# Substitutions in a minibinder against a TetR family regulator

The target is a TetR family transcriptional regulator from Gammaproteobacteria. Its site is mostly helical, mixing nonpolar and charged side chains, with loops alongside.

Target sequence: MPHMEMRADTAQRRRLLLDAADEVFCAHGVLAPLELVVERAGLGRATLYRHFADRTELMAALLERGLDGLEGCAREIGTRPDGLFLLMYDVAEHIAMSAPLADYWRSMPREHPMMDAAHTRAMAILLPFLQRAITAGLCRADLSEQDLALAMDMLGACQRGSDETERKALAQRGCRLLCHALATPAAAAAL

Starting minibinder, 65 residues: MDEEEYKALPSVTFDDIVAAVEAGKTPEELRRRRRRFVRALFERHRNSGSYRIAAAFLASYLGRF

This is the structural model for those sequences.
Amino acid sequence: MPHMEMRADTAQRRRLLLDAADEVFCAHGVLAPLELVVERAGLGRATLYRHFADRTELMAALLERGLDGLEGCAREIGTRPDGLFLLMYDVAEHIAMSAPLADYWRSMPREHPMMDAAHTRAMAILLPFLQRAITAGLCRADLSEQDLALAMDMLGACQRGSDETERKALAQRGCRLLCHALATPAAAAAL
Amino acid sequence: MDEEEYKALPSVTFDDIVAAVEAGKTPEELRRRRRRFVRALFERHRNSGSYRIAAAFLASYLGRF
């Protein structure tokens, strides 16, 4: 009983830390003091370091949880032939809501195991949507996995917006341009 | 939007686009359907964790070679 009760409390504290970190970093940037995370979570500094050795581990855990969310959205879209475009617009909505985080992700070394795993996982989620869109005649047949990855990367241009309203507008325009680039001419008019 | 309304939203297929053009309907109606679907999807998942962190990863790292 005490051991299992401690496990439940540990999992709850981890969730509280991740929720606090998500709020703090999206509001103030990734370089925000970790003390703000501790304060927001209502926990102690020792508890934070018990779960996460440093900022990189905290960001890795947030990324893993975020990919769980992406998978959830992907499952709800299912095997819809236009699912790639639905997913791209949904990603665009989320990008517009966050503080610009691009420089942090770009600063990570390519050989970092967490980044390799995240890249592999993200592509495994996204690629089936491209394949179905191609099969359905909605996307150009000559698109590669690298083209999809680059298109998602280019969507980040919206983060140059100076406030949330501008970022939302840029995200919508950028996503439409990118969808037009991936789509067959017949499908582009509806995108 | 509730779950039943969300599940009832149609997807857009190539055949739907062709049919709409042949019926004289505009692509704007199809774009409205897409926007409604995405809004409903976003609202159902807005509180499901750190998706916006992953979205930033997709938008800044995924295309690196």
């Amino acid at each position: 009983m005490p051991h299992m009760e401690m496990r439940a409390d540990t999992a709850q504290r981890r969730r509280l830390l991740l929720d606090a970190a998500d709020e703090v970093f999206c509001a103030h940037g990734v370089l925000a003091p970790l003390e703000l995370v501790v304060e927001r979570a209502g926990l102690g500094r020792a508890t934070l370091y018990r779960h996460f050795a440093d900022r990189t581990e905290l960001m890795a855990a947030l990324l893993e949880r975020g990919l769980d969310g992406l998978e959830g959205c992907a499952r709800e879209i299912g095997t819809r032939p236009d699912g790639l475009f639905l997913l791209m617009y949904d990603v665009a909505e989320h990008i517009a809501m966050s503080a610009p985080l691009a420089d942090y992700w770009r600063s990570m070394p390519r050989e970092h195991p967490m980044m390799d795993a995240a890249h592999t996982r993200a592509m495994a989620i996204l690629l089936p949507f491209l394949q179905r869109a191609i099969t359905a005649g909605l996307c150009r047949a000559d698109l590669s996995e690298q083209d999809l990855a680059l298109a998602m990367d280019m969507l980040g241009a919206c983060q140059r917006g100076s406030d949330e309203t501008e970022r939302k507008a840029l995200a919508q325009r950028g996503c439409r341009l990118l969808c037009h680039a991936l789509a067959t001419p017949a499908a582009a008019a509806a995108l | 939007m509730d779950e039943e309304e969300y599940k009832a939203l149609p997807s857009v297929t190539f055949d739907d686009i062709v049919a709409a053009v042949e019926a004289g309907k505009t692509p704007e109606e199809l774009r409205r359907r897409r926007r409604r679907f995405v809004r409903a999807l976003f609202e159902r998942h807005r509180n499901s964790g750190s998706y916006r962190i992953a979205a930033a990863f997709l938008a800044s790292y995924l295309g690196r070679f």

Every structure and effect on binding described here comes from computation rather than experiment. Substituted positions belong to the binder, and the residues they contact belong to the target.

## R to E at position 44, H to W at 45, L to Y at 62

Problem: R44 and H45 both engage target E76, while binder L62 lies against H119, M123, A149 and M152. What follows a charge reversal and two larger side chains?

Solution: Predicted binding is greatly reduced, so the start remains the running best. No reliable pose emerges, leaving repulsion from E76 and crowding as conjectures.

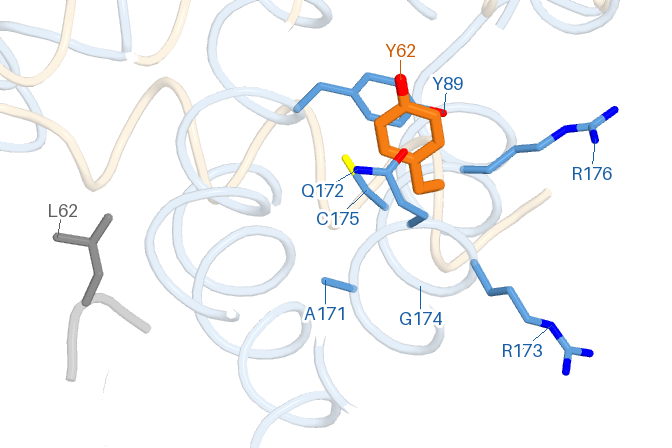
L to Y at position 62, overlaid on the earlier pose, with the old side chain gray, the new orange, and target residues including Y89, Q172 and R176 blue. In every panel, a dashed line is a polar contact in that particular model; the discussion ignores those that don't recur across predictions.

## F to L at position 14

Problem: F14, in helix 2, rests on target A186. How does a smaller, nonaromatic side chain fare?

Solution: Predicted binding is improved, and this candidate becomes the running best. L14 touches G137 instead, and binder K7 gains contacts with E76 and R80, suggesting that leucine lets this end settle differently.

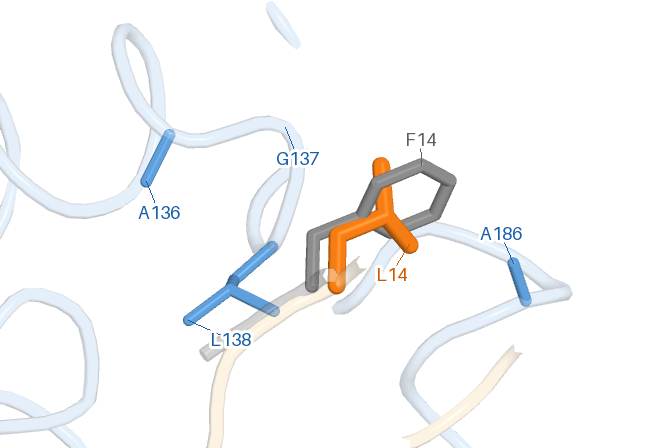
F to L at position 14, with target G137 and A186.

## Y to H at position 6, S to H at 50, A to W at 55

Problem: Y6 hydrogen-bonds to target E76 and S50 to R65, while A55 meets H94 and I95. What do three new rings bring?

Solution: They sharply reduce predicted binding. W55 reaches L70 and V91 and hydrogen-bonds to H94, but both new histidines make little contact. Lost hydrogen bonds or tryptophan's bulk may be responsible.

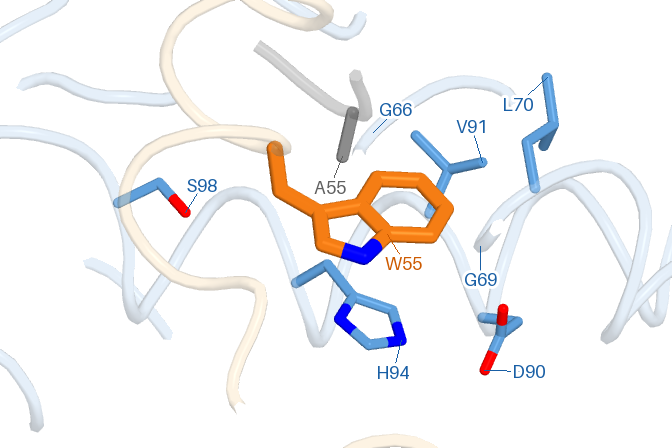
A to W at position 55, with target L70, V91 and H94.

## F to M at position 42, Y to I at 51, A to L at 55

Problem: F42 covers target E93, H94 and M97. Y51 touches L70, C73 and H94 and hydrogen-bonds to D90, and A55 meets H94 and I95. How do nonpolar chains compare?

Solution: Predicted binding is reduced. M42 loses M97 and I51 touches only G69, losses that probably outweigh L55's added reach to L70 and V91.

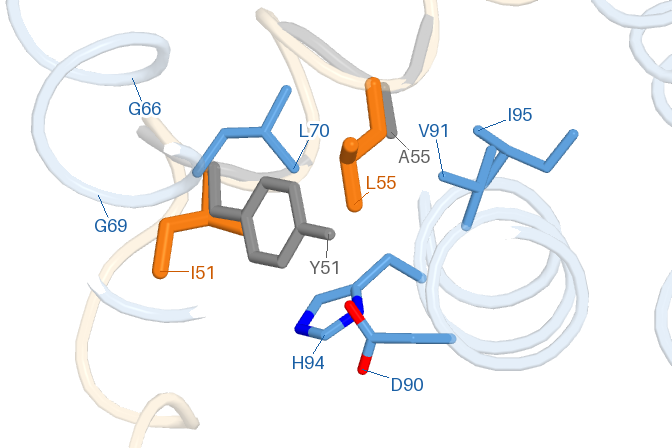
Y to I at position 51 and A to L at 55, with target G69, L70, D90 and H94.

## L to K at position 30, R to E at 34, V to Y at 38

Problem: Along helix 3, L30 touches target A190, while R34 and V38 share L86 and Y89. What happens with altered charges and a ring?

Solution: This candidate's predicted binding is much reduced. It cannot be placed confidently, so contacts offer no explanation.

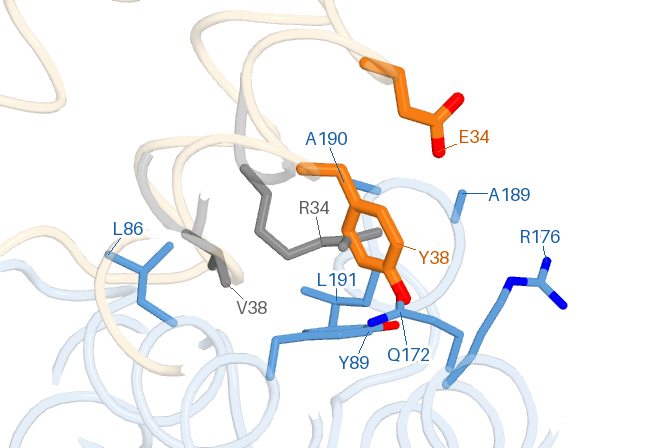
V to Y at position 38 and R to E at 34, overlaid on the earlier pose, with target L86 and Y89.

## V to Y at position 38, F to L at 42, S to D at 60

Problem: V38 touches target L86, Y89 and D90, F42 spans E93, H94 and M97, and S60 meets A102 and R106. What comes of redistributing bulk and adding an acid?

Solution: The result is reduced predicted binding. D60 forms a salt bridge with R106 but approaches acidic D103, and L42 keeps only E93. Repulsion and thinner packing may both contribute.

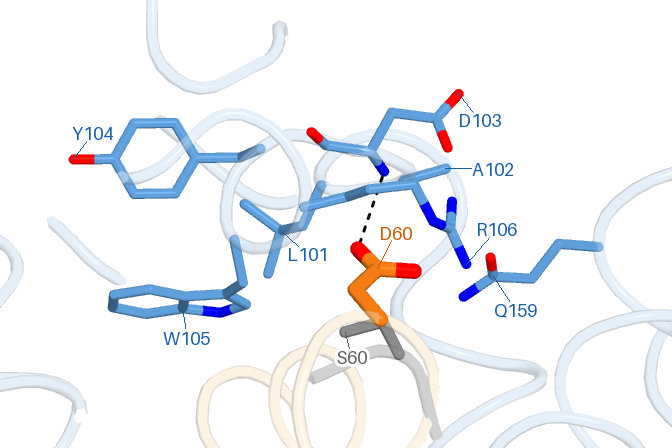
S to D at position 60, with target D103 and R106.

## V to I at position 38, R to K at 52, A to G at 55

Problem: V38 lies on target L86, Y89 and D90, R52 pairs with D22, and A55 meets H94 and I95. Do such modest substitutions matter?

Solution: Predicted binding is severely reduced, with no dependable pose. Flexible glycine might destabilize helix 4, but its effect is not isolated.

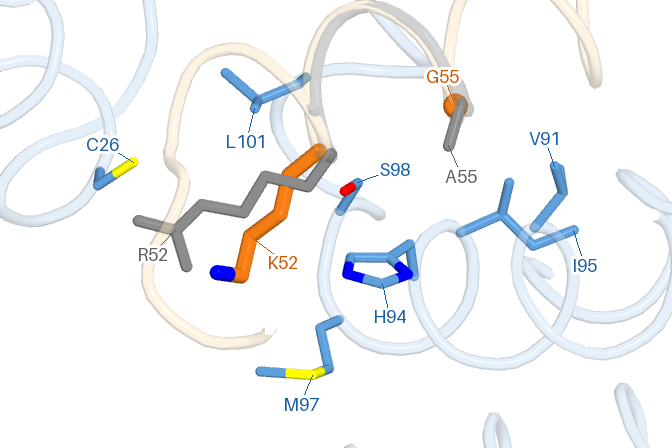
R to K at position 52 and A to G at 55, with target C26, H94 and I95.

## P to A at position 10, V to R at 38, A to V at 59

Problem: P10 grazes target R80, V38 contacts L86, Y89 and D90, and A59 rests on I95. What follows removing proline and enlarging the other two?

Solution: Greatly improved predicted binding makes this the running best. A10's backbone hydrogen-bonds to R80, R38 retains L86 and Y89, and V59 adds M152, L155 and G156. A freer backbone or fuller nonpolar packing could contribute.

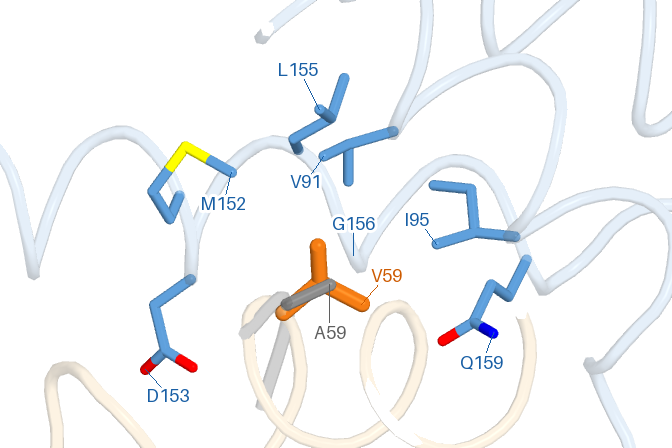
A to V at position 59, with target I95, M152, L155 and G156.

## L to F at position 14, L to K at 58, F to W at 65

Problem: L14 now contacts target D82, F85, A190 and L191. L58 sits among L70, V91 and M152, and F65 brushes R110. How do larger aromatics and a lysine fare?

Solution: Predicted binding is strongly reduced. The pose shifts, and although F14 and W65 find new partners, K58 leaves the nonpolar patch, plausibly because burying a charge is costly.

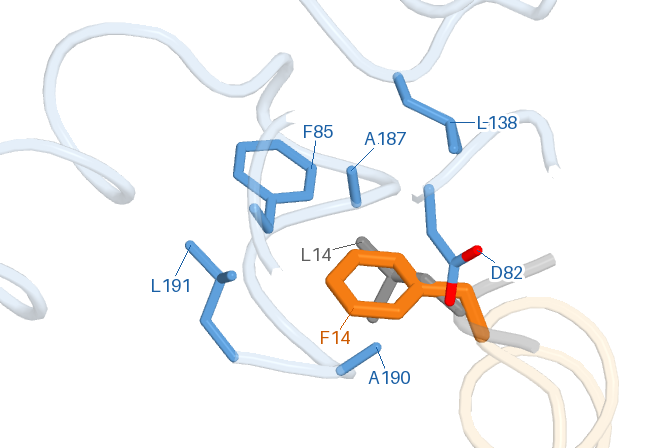
L to F at position 14, with target F85, L138 and A187.

## I to W at position 53, V to N at 59, S to Y at 60

Problem: I53 meets target L62, L101 and W105, V59 lies by I95 and M152, and S60 touches R106. What do two rings and an amide do?

Solution: Together they reduce predicted binding. W53 and Y60 add contacts, but N59 loses M152 and L155. A polar amide may suit that nonpolar patch poorly.

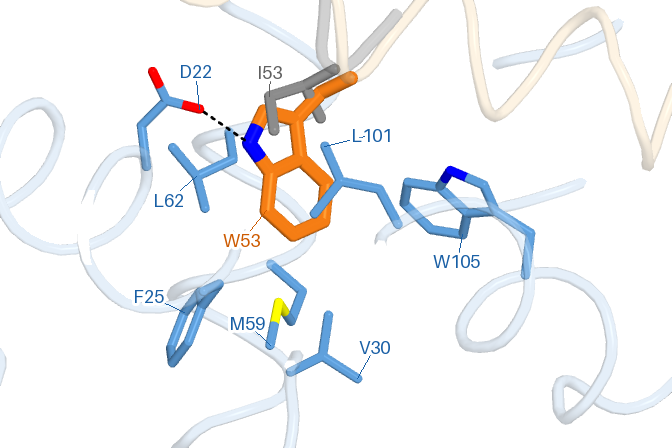
I to W at position 53, with target D22, F25, M59 and W105.

## L to F at position 41, R to K at 52, L to Y at 58

Problem: L41 touches target C73, E76 and I77, R52 pairs with D22, and L58 contacts L70, V91 and M152. What changes with two aromatics and a shorter base?

Solution: Predicted binding is reduced. F41 gains contacts and K52 preserves the salt bridge, but Y58 moves to H119 and A122, perhaps too large for leucine's place.

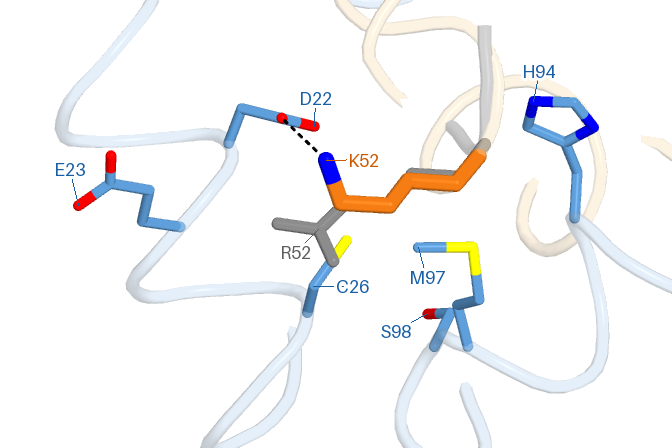
R to K at position 52, with target D22, C26 and H94.

## T to Y at position 13, V to W at 18, F to K at 37

Problem: T13 skims target R80 and D82, V18 touches A186 and A190, and F37 leans on L86. What do added bulk and charge bring?

Solution: Predicted binding is greatly reduced and the pose is uncertain. Crowding or lost nonpolar packing is only a guess.

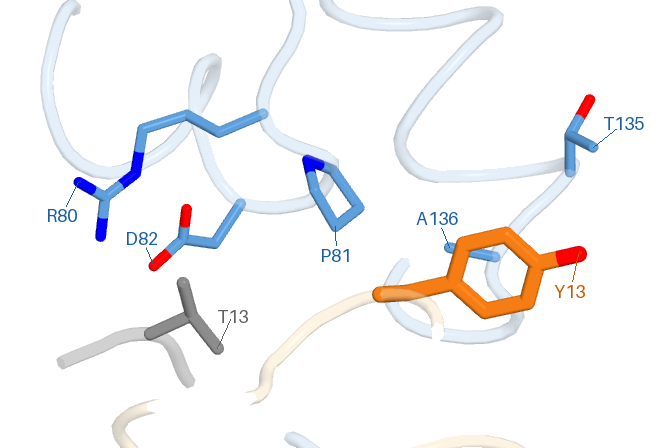
T to Y at position 13, overlaid on the earlier pose, with target R80, P81 and D82.

## H to R at position 45

Problem: H45 touches target C73, and its backbone hydrogen-bonds to H94. How does the longer arginine compare?

Solution: Predicted binding is essentially unchanged, and the running best stays. R45 touches G72 and C73 and hydrogen-bonds to G69's backbone, apparently an even trade.

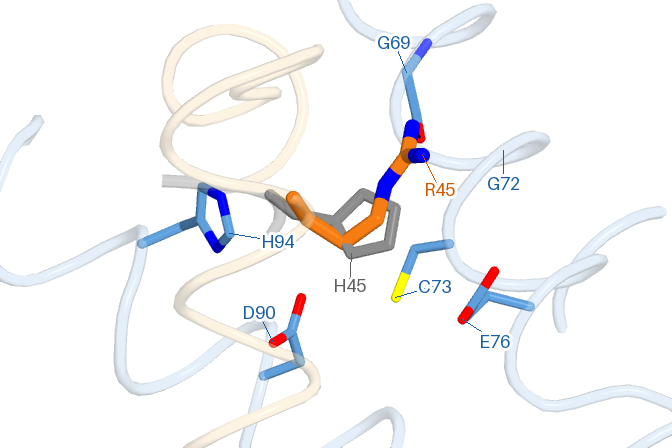
H to R at position 45, with target G69, G72 and C73.

## R to S at position 38, I to L at 53, Y to F at 61

Problem: R38 lies across target L86 and Y89, I53 meets target L62, L101 and W105, and Y61 hydrogen-bonds to the backbones of P109 and R110. What does trimming and reshaping do?

Solution: It leaves predicted binding much reduced. L53 adds contacts, but S38 hardly reaches its partners and F61, lacking a hydroxyl, loses both hydrogen bonds. Either loss could matter.

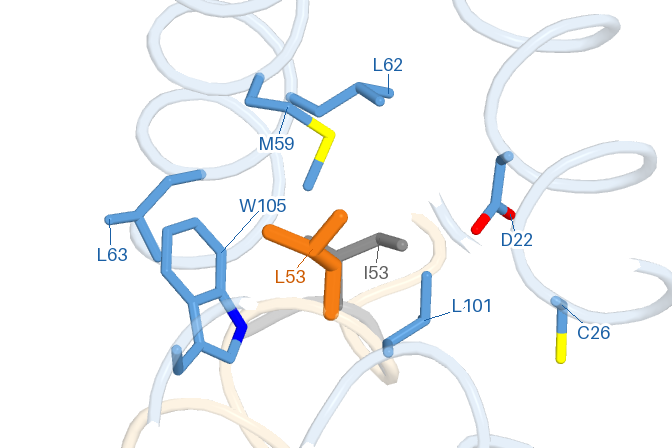
I to L at position 53, with target M59, L62, L63 and W105.

## R to I at position 31, V to A at 59, S to E at 60

Problem: R31 hydrogen-bonds to the backbones of target A189 and A190, V59 contacts I95, M152, L155 and G156, and S60 touches R106. How do two smaller residues and an acid fare?

Solution: Predicted binding is improved, giving a new running best. I31 makes little contact and A59 keeps only I95, but E60 forms a salt bridge with R106. Glutamate's length may avoid the repulsion from D103 that aspartate faces, though no candidate isolates this.

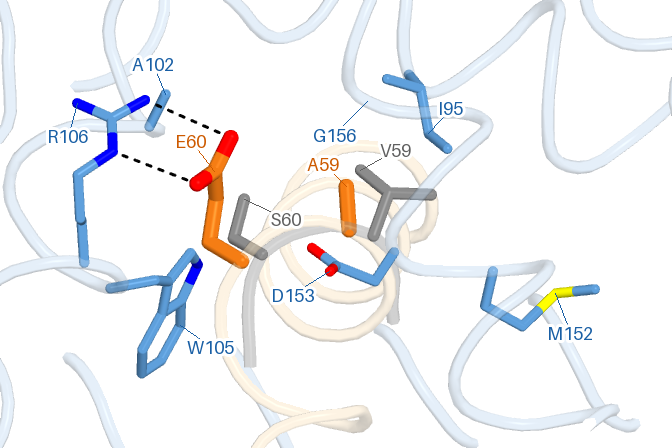
V to A at position 59 and S to E at 60, with target I95, W105 and R106.

## What this target wants

The best design overall is this last candidate, differing from the start by A10, L14, I31, R38 and E60, with greatly improved predicted binding.

Final sequence: MDEEEYKALASVTLDDIVAAVEAGKTPEELIRRRRRFRRALFERHRNSGSYRIAAAFLAEYLGRF

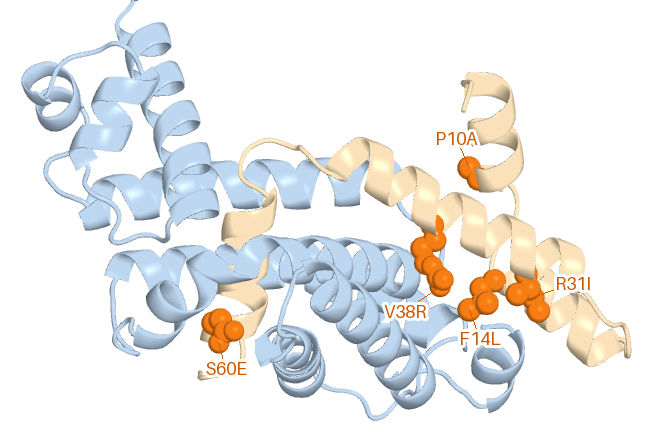
The final complex, with the target pale blue, the binder pale orange, and side chains differing from the start as orange spheres.

Helices 3 and 4 carry most of the modelled interface. The predictions favor aromatics at binder positions 42 and 51, nonpolar F37, I53 and L58, alanine at 55, and alanine or valine at 59. Around these, they favor R44, R52 and E60 opposite target E76, D22 and R106, and Y61's hydroxyl against the target's loop backbone. Leucine is preferred to phenylalanine at 14, alanine at 10 and arginine at 38 accompany the large gain, and 45 accepts histidine or arginine.

The predictions disfavor bulk or glycine at 55, charge or a ring at 58, and acids at 34 and 44. Only positions 14 and 45 are tested alone, so the other preferences remain inferences from combined substitutions.